The target was the putative DNA-binding transcriptional regulator AlpA from Actinomycetes, possibly a single domain of it: MSSTATHTDDDLMTVPDVLHVLRPLSKRTFYRWRETGKAPICIRLPNGELRIHRSDFKEWLDSHREQVAA

The starting binder was a nanobody (VHH): EVQLAESGGGLVEPGGSLRLSCAASGRTSSISILGWGRQAPGKQRELVATIFVDGLAAYVDSVKGRFTISRDNAKNTVYLQMNSLKPEDTAVYYCNAKWFSPNLSIEESWGQGTQVTVSS

Backbone model:
Amino acid sequence: MSSTATHTDDDLMTVPDVLHVLRPLSKRTFYRWRETGKAPICIRLPNGELRIHRSDFKEWLDSHREQVAA
Amino acid sequence: EVQLAESGGGLVEPGGSLRLSCAASGRTSSISILGWGRQAPGKQRELVATIFVDGLAAYVDSVKGRFTISRDNAKNTVYLQMNSLKPEDTAVYYCNAKWFSPNLSIEESWGQGTQVTVSS
């Protein structure tokens, strides 16, 4: 049973969704992180809007978690 | 499940300082984001500072330069150092934690709150 990849569209977050989680991080700071390669992986839609896989967002947050514990 | 317990609130004169503490217990190893919110009389609760596990922090503009959030991962504790306090900082302050559930939904917990009163 392959139930994994069928949830990709349901797992997409918008930039406002991500900013809501990261409150009170500003939109300006998030886009600056994108410019410097520090933001979660973003998918650009044909209309120019950005989406972030929920799993990529979690991995991005987790990658910072282990550095503090060292 | 994560439980949060705040302490350190009190009455202070304008310009004074307080340090809030929040002890986390339960499934603390899964916490992705820790933070402090506050609720002033007649207003909605707002997050004013958050900290990621790597120590990066975000603040609302009204507290930047005056408040510092920090965490001690060994003690599962988050702190808010509040300096140069103003009457408008008067509020109940709440600790906040966020984590991912196994199904990738984002879960959130708030503490019971600690009163901070800044008055002359």

The site combined a largely nonpolar stretch of the target, V21 to L25, with W33 and a helical segment from R54 to R65 that mixed charged and hydrophobic side chains. Initially, the binder's I33 and F100 lay against target L61, its F52 against L22 and W33, and its L104 against R54, S55 and K58. Binder T50 hydrogen-bonded to the backbone of target R23, and binder D54 to target H64.

Residues are numbered sequentially along each chain, not by an antibody scheme. All structures and binding changes were computed rather than measured, and reflect how favorable each variant's interface was predicted to be. Every swap was made in the binder and compared with the parent sequence, the best design up to that point.

L34→M left predicted binding essentially unchanged and was not kept. Neither leucine nor methionine at this CDR1 position made lasting contact with the target, consistent with an exchange of similar nonpolar side chains outside the interface.

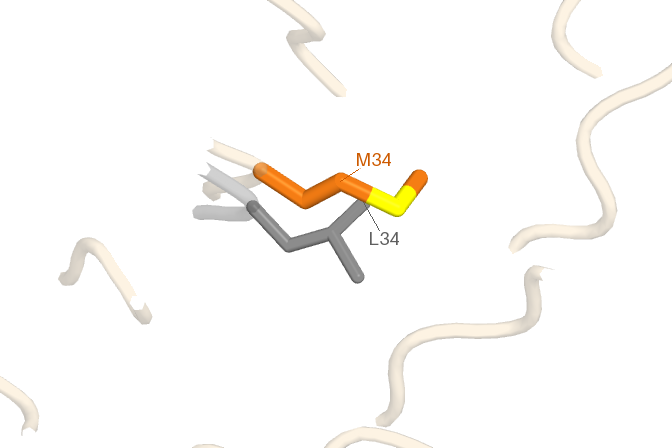
L34→M, with no target residue near enough to draw; close-ups show the old side chain in gray, the new one in orange and target residues in blue. Throughout, dashed lines are the polar contacts of just the one model drawn; a bond that most other predictions lack is treated as absent in the text.

I33→R/D54→R was a far poorer predicted binder. In the parent sequence, I33 of CDR1 covered target L61, and D54 of CDR2 hydrogen-bonded to target H64. The variant could not be placed on the target with confidence, so its contacts were unknown. Two arginines may have been ill suited to a surface already bearing K58 and R65, but their effects could not be separated.

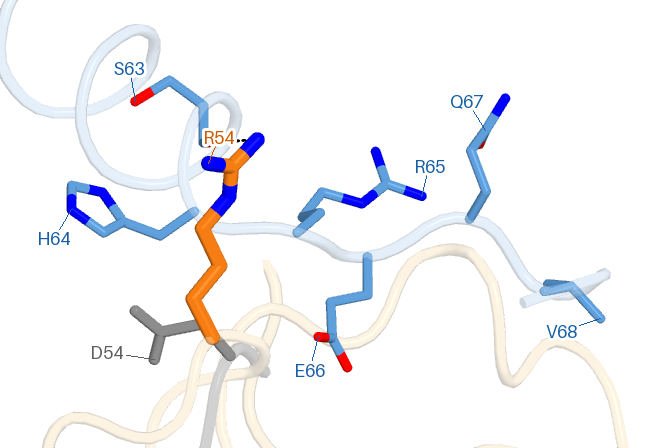
D54→R beside target residues S63 to V68.

A58→S/Y59→R made no appreciable difference to predicted binding. Serine sat against target P24 and L25 as alanine had, and position 59 only grazed P24 with either side chain. Despite small shifts around target W60 and H64, both CDR2 swaps appeared to be tolerated, and the parent sequence stayed the same.

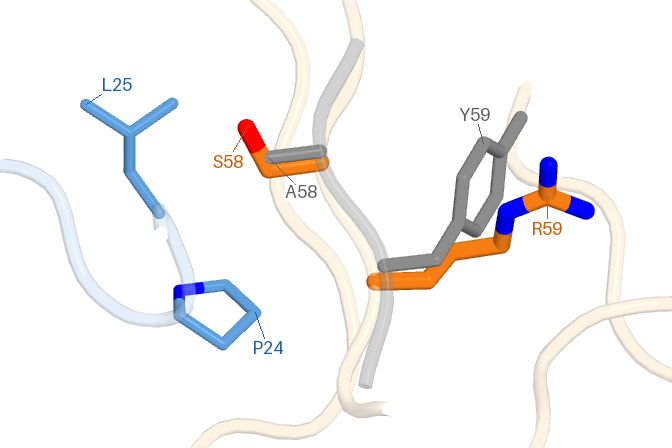
A58→S/Y59→R with target P24 and L25.

F52→I/S105→Y was a better predicted binder and became the parent sequence. In CDR2, isoleucine kept the contact with target L22 but exchanged W33 for W60 and L61. In CDR3, tyrosine reached target R54, where serine had made no persistent contact. An aliphatic side chain among hydrophobic residues and a ring against an arginine were both plausible gains, though neither was tested alone. The improvement came despite losses elsewhere, including the salt bridge from binder E108 to target R23.

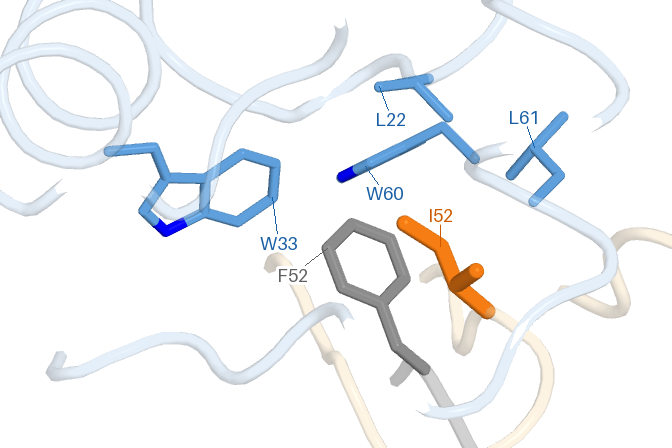
F52→I among target L22, W33, W60 and L61.

T50→V/L56→W was expected to hurt badly, and yielded no reliable model of the complex. Valine resembles threonine in shape but lacks the hydroxyl, the likely donor of the hydrogen bond to the target's R23 backbone. Tryptophan added considerable bulk where leucine had only brushed target W60. Either CDR2 swap could have been responsible.

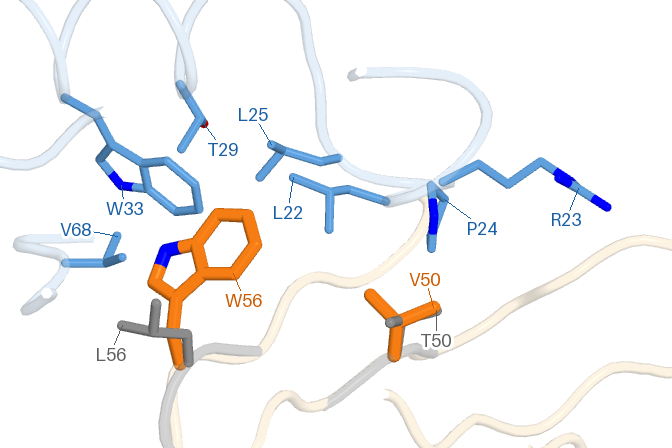
T50→V/L56→W laid onto the earlier design's pose, with target L22 to L25, T29, W33 and V68.

S32→Y was expected to help, and it was carried forward. Serine at this CDR1 position had scarcely reached target L61 and D62. Tyrosine hydrogen-bonded to K58, D62 and R65 and lay against these residues and L61, while the binder's E108 regained its salt bridge. This single swap suggested a good chemical match: a ring to cover the leucine, and a hydroxyl able to both donate and accept hydrogen bonds among charges of either sign.

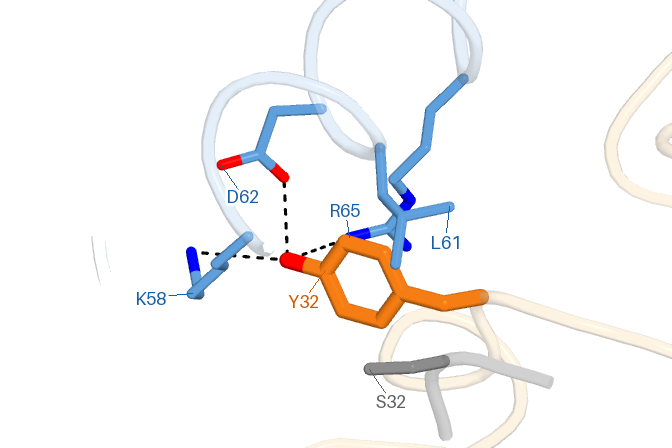
S32→Y with target K58, L61, D62 and R65.

Y32→I/Y105→R produced a poorer predicted binder. Isoleucine still touched target L61 and R65 but could form none of the tyrosine's side-chain hydrogen bonds. Arginine at 105 made a salt bridge with target D10, yet also brought its positive charge close to target R54. The lost hydrogen bonds, the repulsion or both probably outweighed the new ion pair.

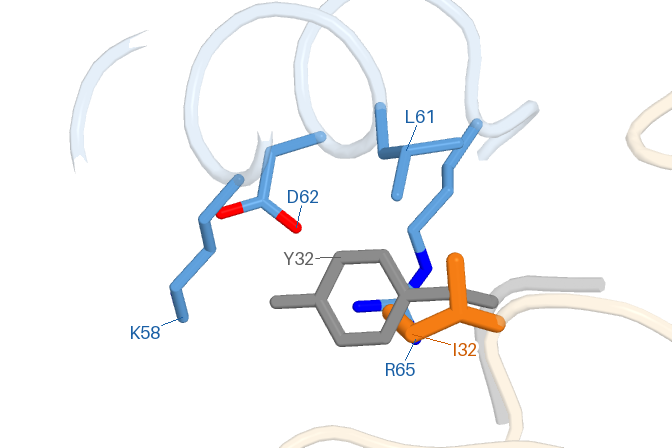
Y32→I with target K58, L61, D62 and R65.

With Y32→F/Y105→N, predicted binding fell sharply. Phenylalanine differs from tyrosine only by the hydroxyl, yet it held no stable contact with the target, suggesting that the hydroxyl helped seat the ring. Asparagine at 105 gave up target R54 and only skimmed H7. Both tyrosines were replaced together, so the size of the loss could not be assigned to either.

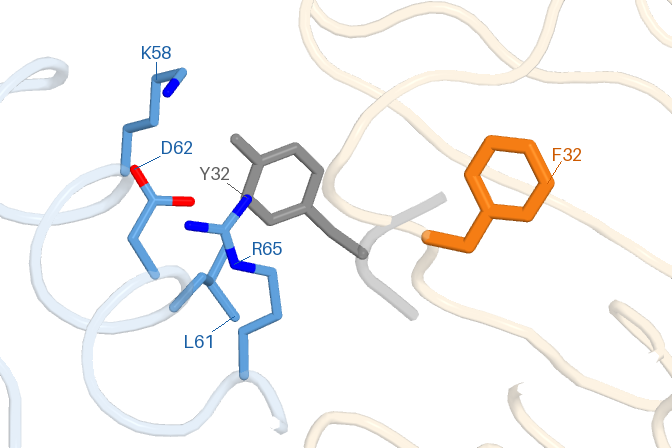
Y32→F with target K58, L61, D62 and R65.

S30→Q/Y32→D was also a poorer predicted binder. In CDR1, Q30 gained a backbone hydrogen bond to target R65, which serine had hardly reached. Aspartate at 32 formed salt bridges with target K58 and R65 and still touched L61, but sat near the negatively charged D62. A neutral hydroxyl apparently suited this mixed cluster better than a full charge did.

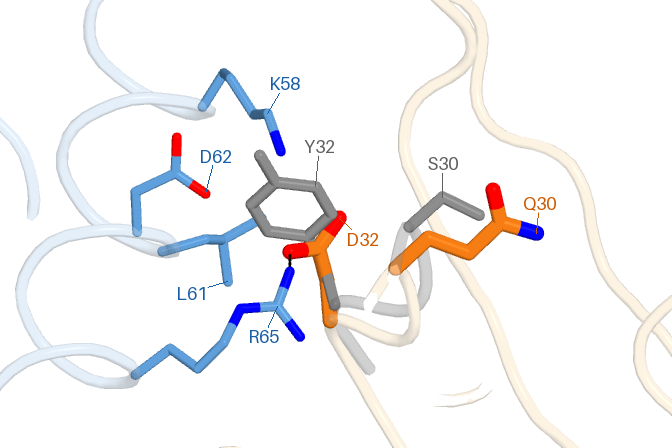
S30→Q/Y32→D with target K58, L61, D62 and R65.

V53→Q was expected neither to help nor to hurt, and was not adopted. Glutamine in CDR2 rested against target H64 as valine had, without adding a hydrogen bond. Elsewhere, binder T50 regained contact with target P24, while I33 lost target L22 and E108 lost its salt bridge.

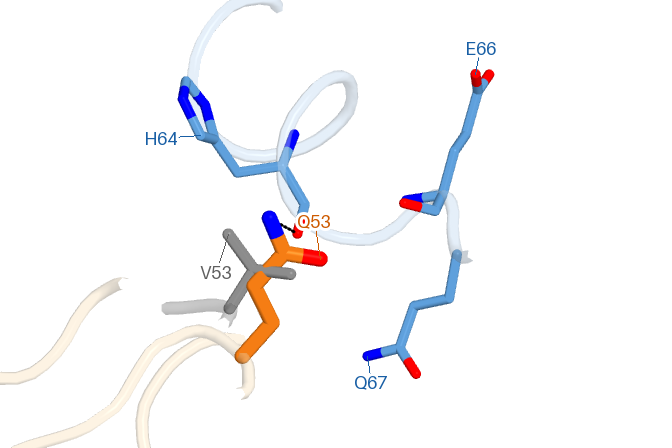
V53→Q near target H64, E66 and Q67.

T50→F on its own gave a much poorer predicted binder. The ring lay against target L22 and R23, but the hydrogen bond to the R23 backbone disappeared, and the binder's I33 and I52 both lost contact with L22. The position seemed to need a small hydrogen-bonding side chain, which also fitted the earlier result with valine.

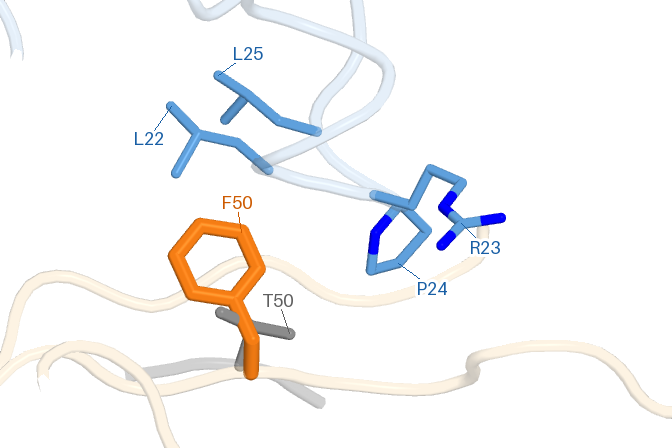
T50→F against target L22, R23, P24 and L25.

L56→W/L104→R was expected to hurt substantially. By this stage binder L56 touched target W33 and H64; tryptophan kept W33 but traded H64 for K38. In CDR3, arginine stayed against target R54 and S55 but lost K58, and a positive side chain was plausibly unwelcome beside those basic residues. Both variants containing W56 had fared very poorly, although each carried a second swap.

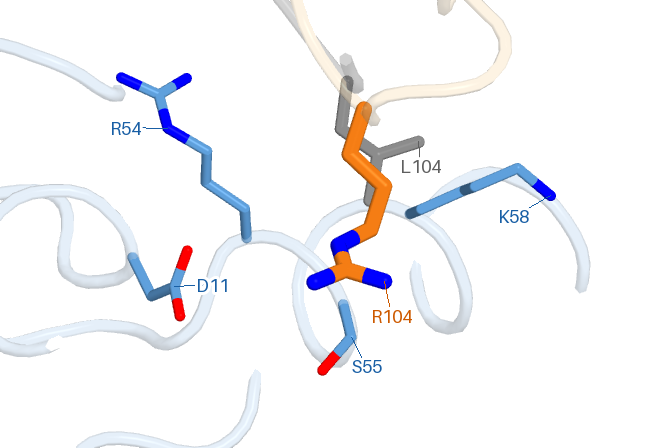
L104→R with target D11, R54, S55 and K58.

Y32→D/L56→I lowered predicted binding. Aspartate again paired with target K58 and R65 at the price of approaching D62, and this time it missed L61. Isoleucine at 56 retained target W33 but not H64, and binder S29 lost its backbone hydrogen bond to R65. As before, salt bridges did not appear to make up for the tyrosine.

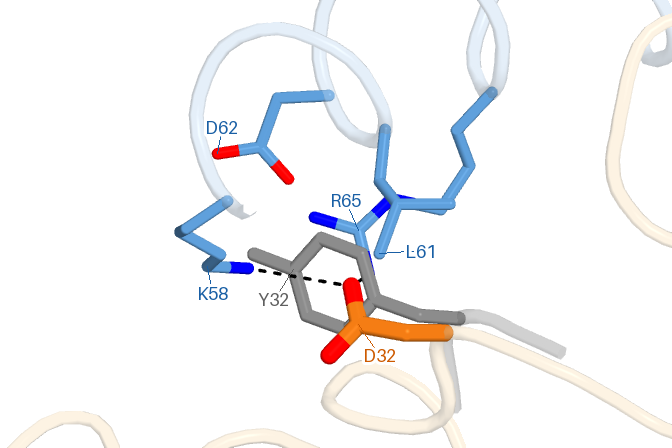
Y32→D with target K58, L61, D62 and R65.

Y59→F was about as good a predicted binder as the parent sequence, which was retained. Either ring made only glancing contact with target P24, so this hydroxyl had no evident role at the interface.

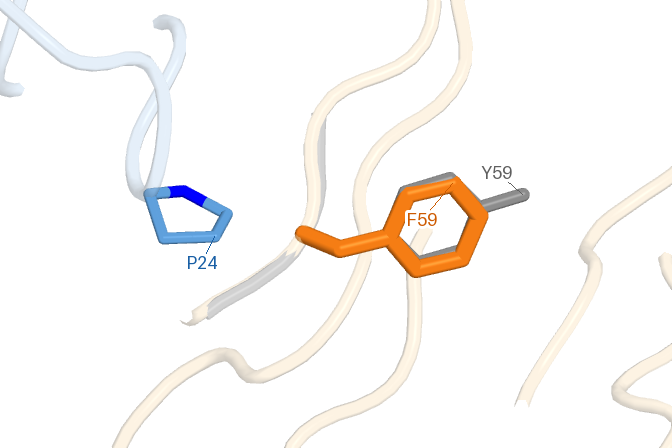
Y59→F near target P24.

For A58→Y, predicted binding was again level with the parent sequence, and the swap was dropped. Tyrosine preserved the contacts with target P24 and L25, reached L22 and hydrogen-bonded to its backbone. However, the binder's I33 and I52 lost their own contacts with L22, so the gains and losses may have canceled.

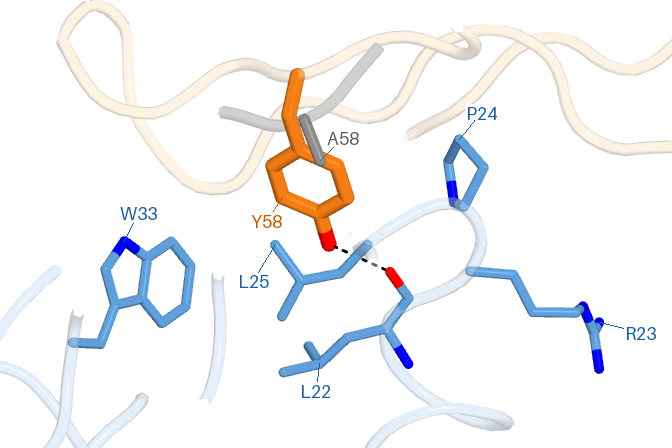
A58→Y with target L22 to L25 and W33.

I52→L/V53→Q was a better predicted binder, and both swaps entered the parent sequence. Leucine let go of target L22 but stayed against W60, L61 and H64. Glutamine lay along target R65 and hydrogen-bonded to it, whereas valine had touched H64. The neighboring binder D54 gained hydrogen bonds to H64, including one between the backbones. Because V53→Q alone had been neutral, the benefit probably came from leucine or from the combination, perhaps through a better-seated CDR2.

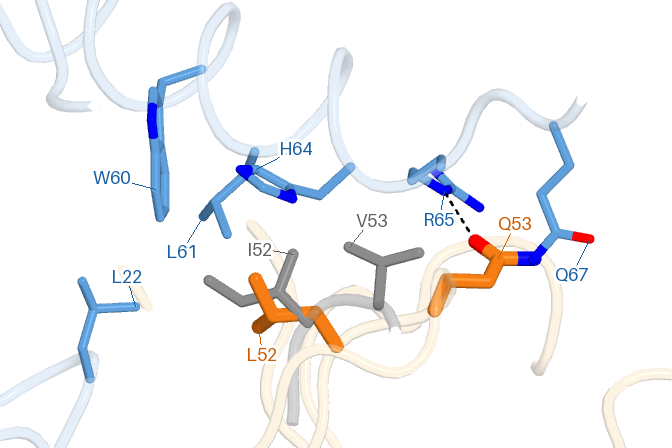
I52→L/V53→Q with target L22, W60, L61, H64, R65 and Q67.

F100→W/Y105→G was expected to hurt. At CDR3 position 100, tryptophan kept target K58 and L61 but exchanged F57 for R54, and the binder's I33 and L52 both lost L61. Glycine at 105 no longer engaged the target, and binder L104 also lost R54. The larger ring may have crowded the hydrophobic center, and glycine may have loosened the loop.

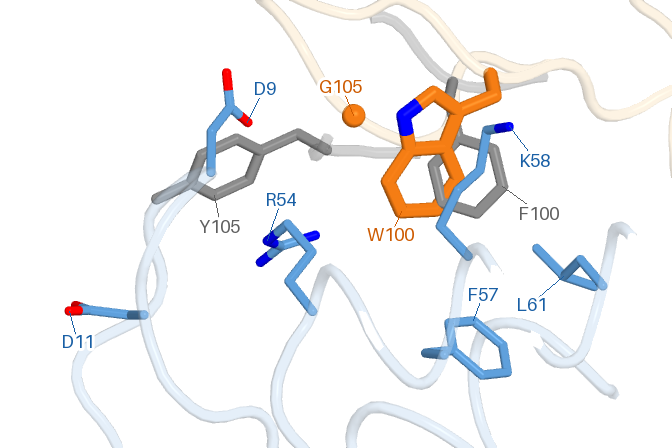
F100→W/Y105→G with target D9, D11, R54, F57, K58 and L61.

Y32→S/S101→D gave a poorer predicted binder. Restoring serine removed the hydrogen bonds to target K58, D62 and R65 and left only a faint contact with L61; binder Q53 also lost its hydrogen bond to R65. Neither side chain at CDR3 position 101 engaged the target. Losing the tyrosine was thus the likelier cause, serine's hydroxyl being on too short a side chain to substitute.

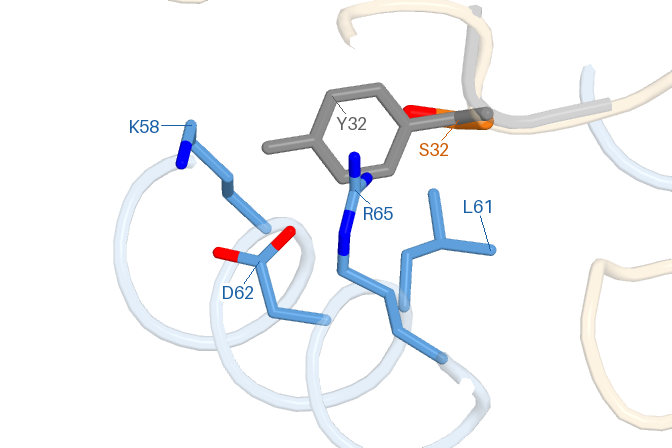
Y32→S with target K58, L61, D62 and R65.

The best design overall carried S32→Y/F52→L/V53→Q/S105→Y. It was a far better predicted binder than the starting nanobody, and its interface was modelled with confidence.

Its sequence was: EVQLAESGGGLVEPGGSLRLSCAASGRTSSIYILGWGRQAPGKQRELVATILQDGLAAYVDSVKGRFTISRDNAKNTVYLQMNSLKPEDTAVYYCNAKWFSPNLYIEESWGQGTQVTVSS

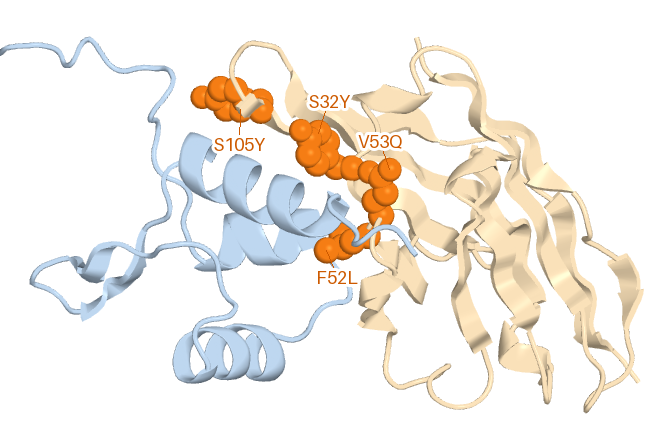
The final complex, with the target in pale blue, the binder in pale orange and the side chains that differ from the start as orange spheres.

The predictions favored a binder that covered the hydrophobic center of the site and met the surrounding charges mainly with neutral side chains. The clearest preferences were for tyrosine at 32, spanning target L61 and hydrogen-bonding to K58, D62 and R65, and for threonine at 50, bonding to the target's R23 backbone. The binder's I33, L52 and F100 supplied nonpolar contact around target L61, while its Q53 and D54 provided polar partners for R65 and H64. Binder L104 and Y105 lay against target R54, although their individual contributions were not isolated.

The predictions disfavored every replacement tried for Y32 and any bulky or nonpolar substitute tried for T50. On the weaker evidence of paired swaps, they also disfavored tryptophan at 56 or 100, arginine at 33, 54, 104 or 105, and loss of the ring at 105. Binder positions 34, 58 and 59 tolerated the swaps tested but offered no predicted gain.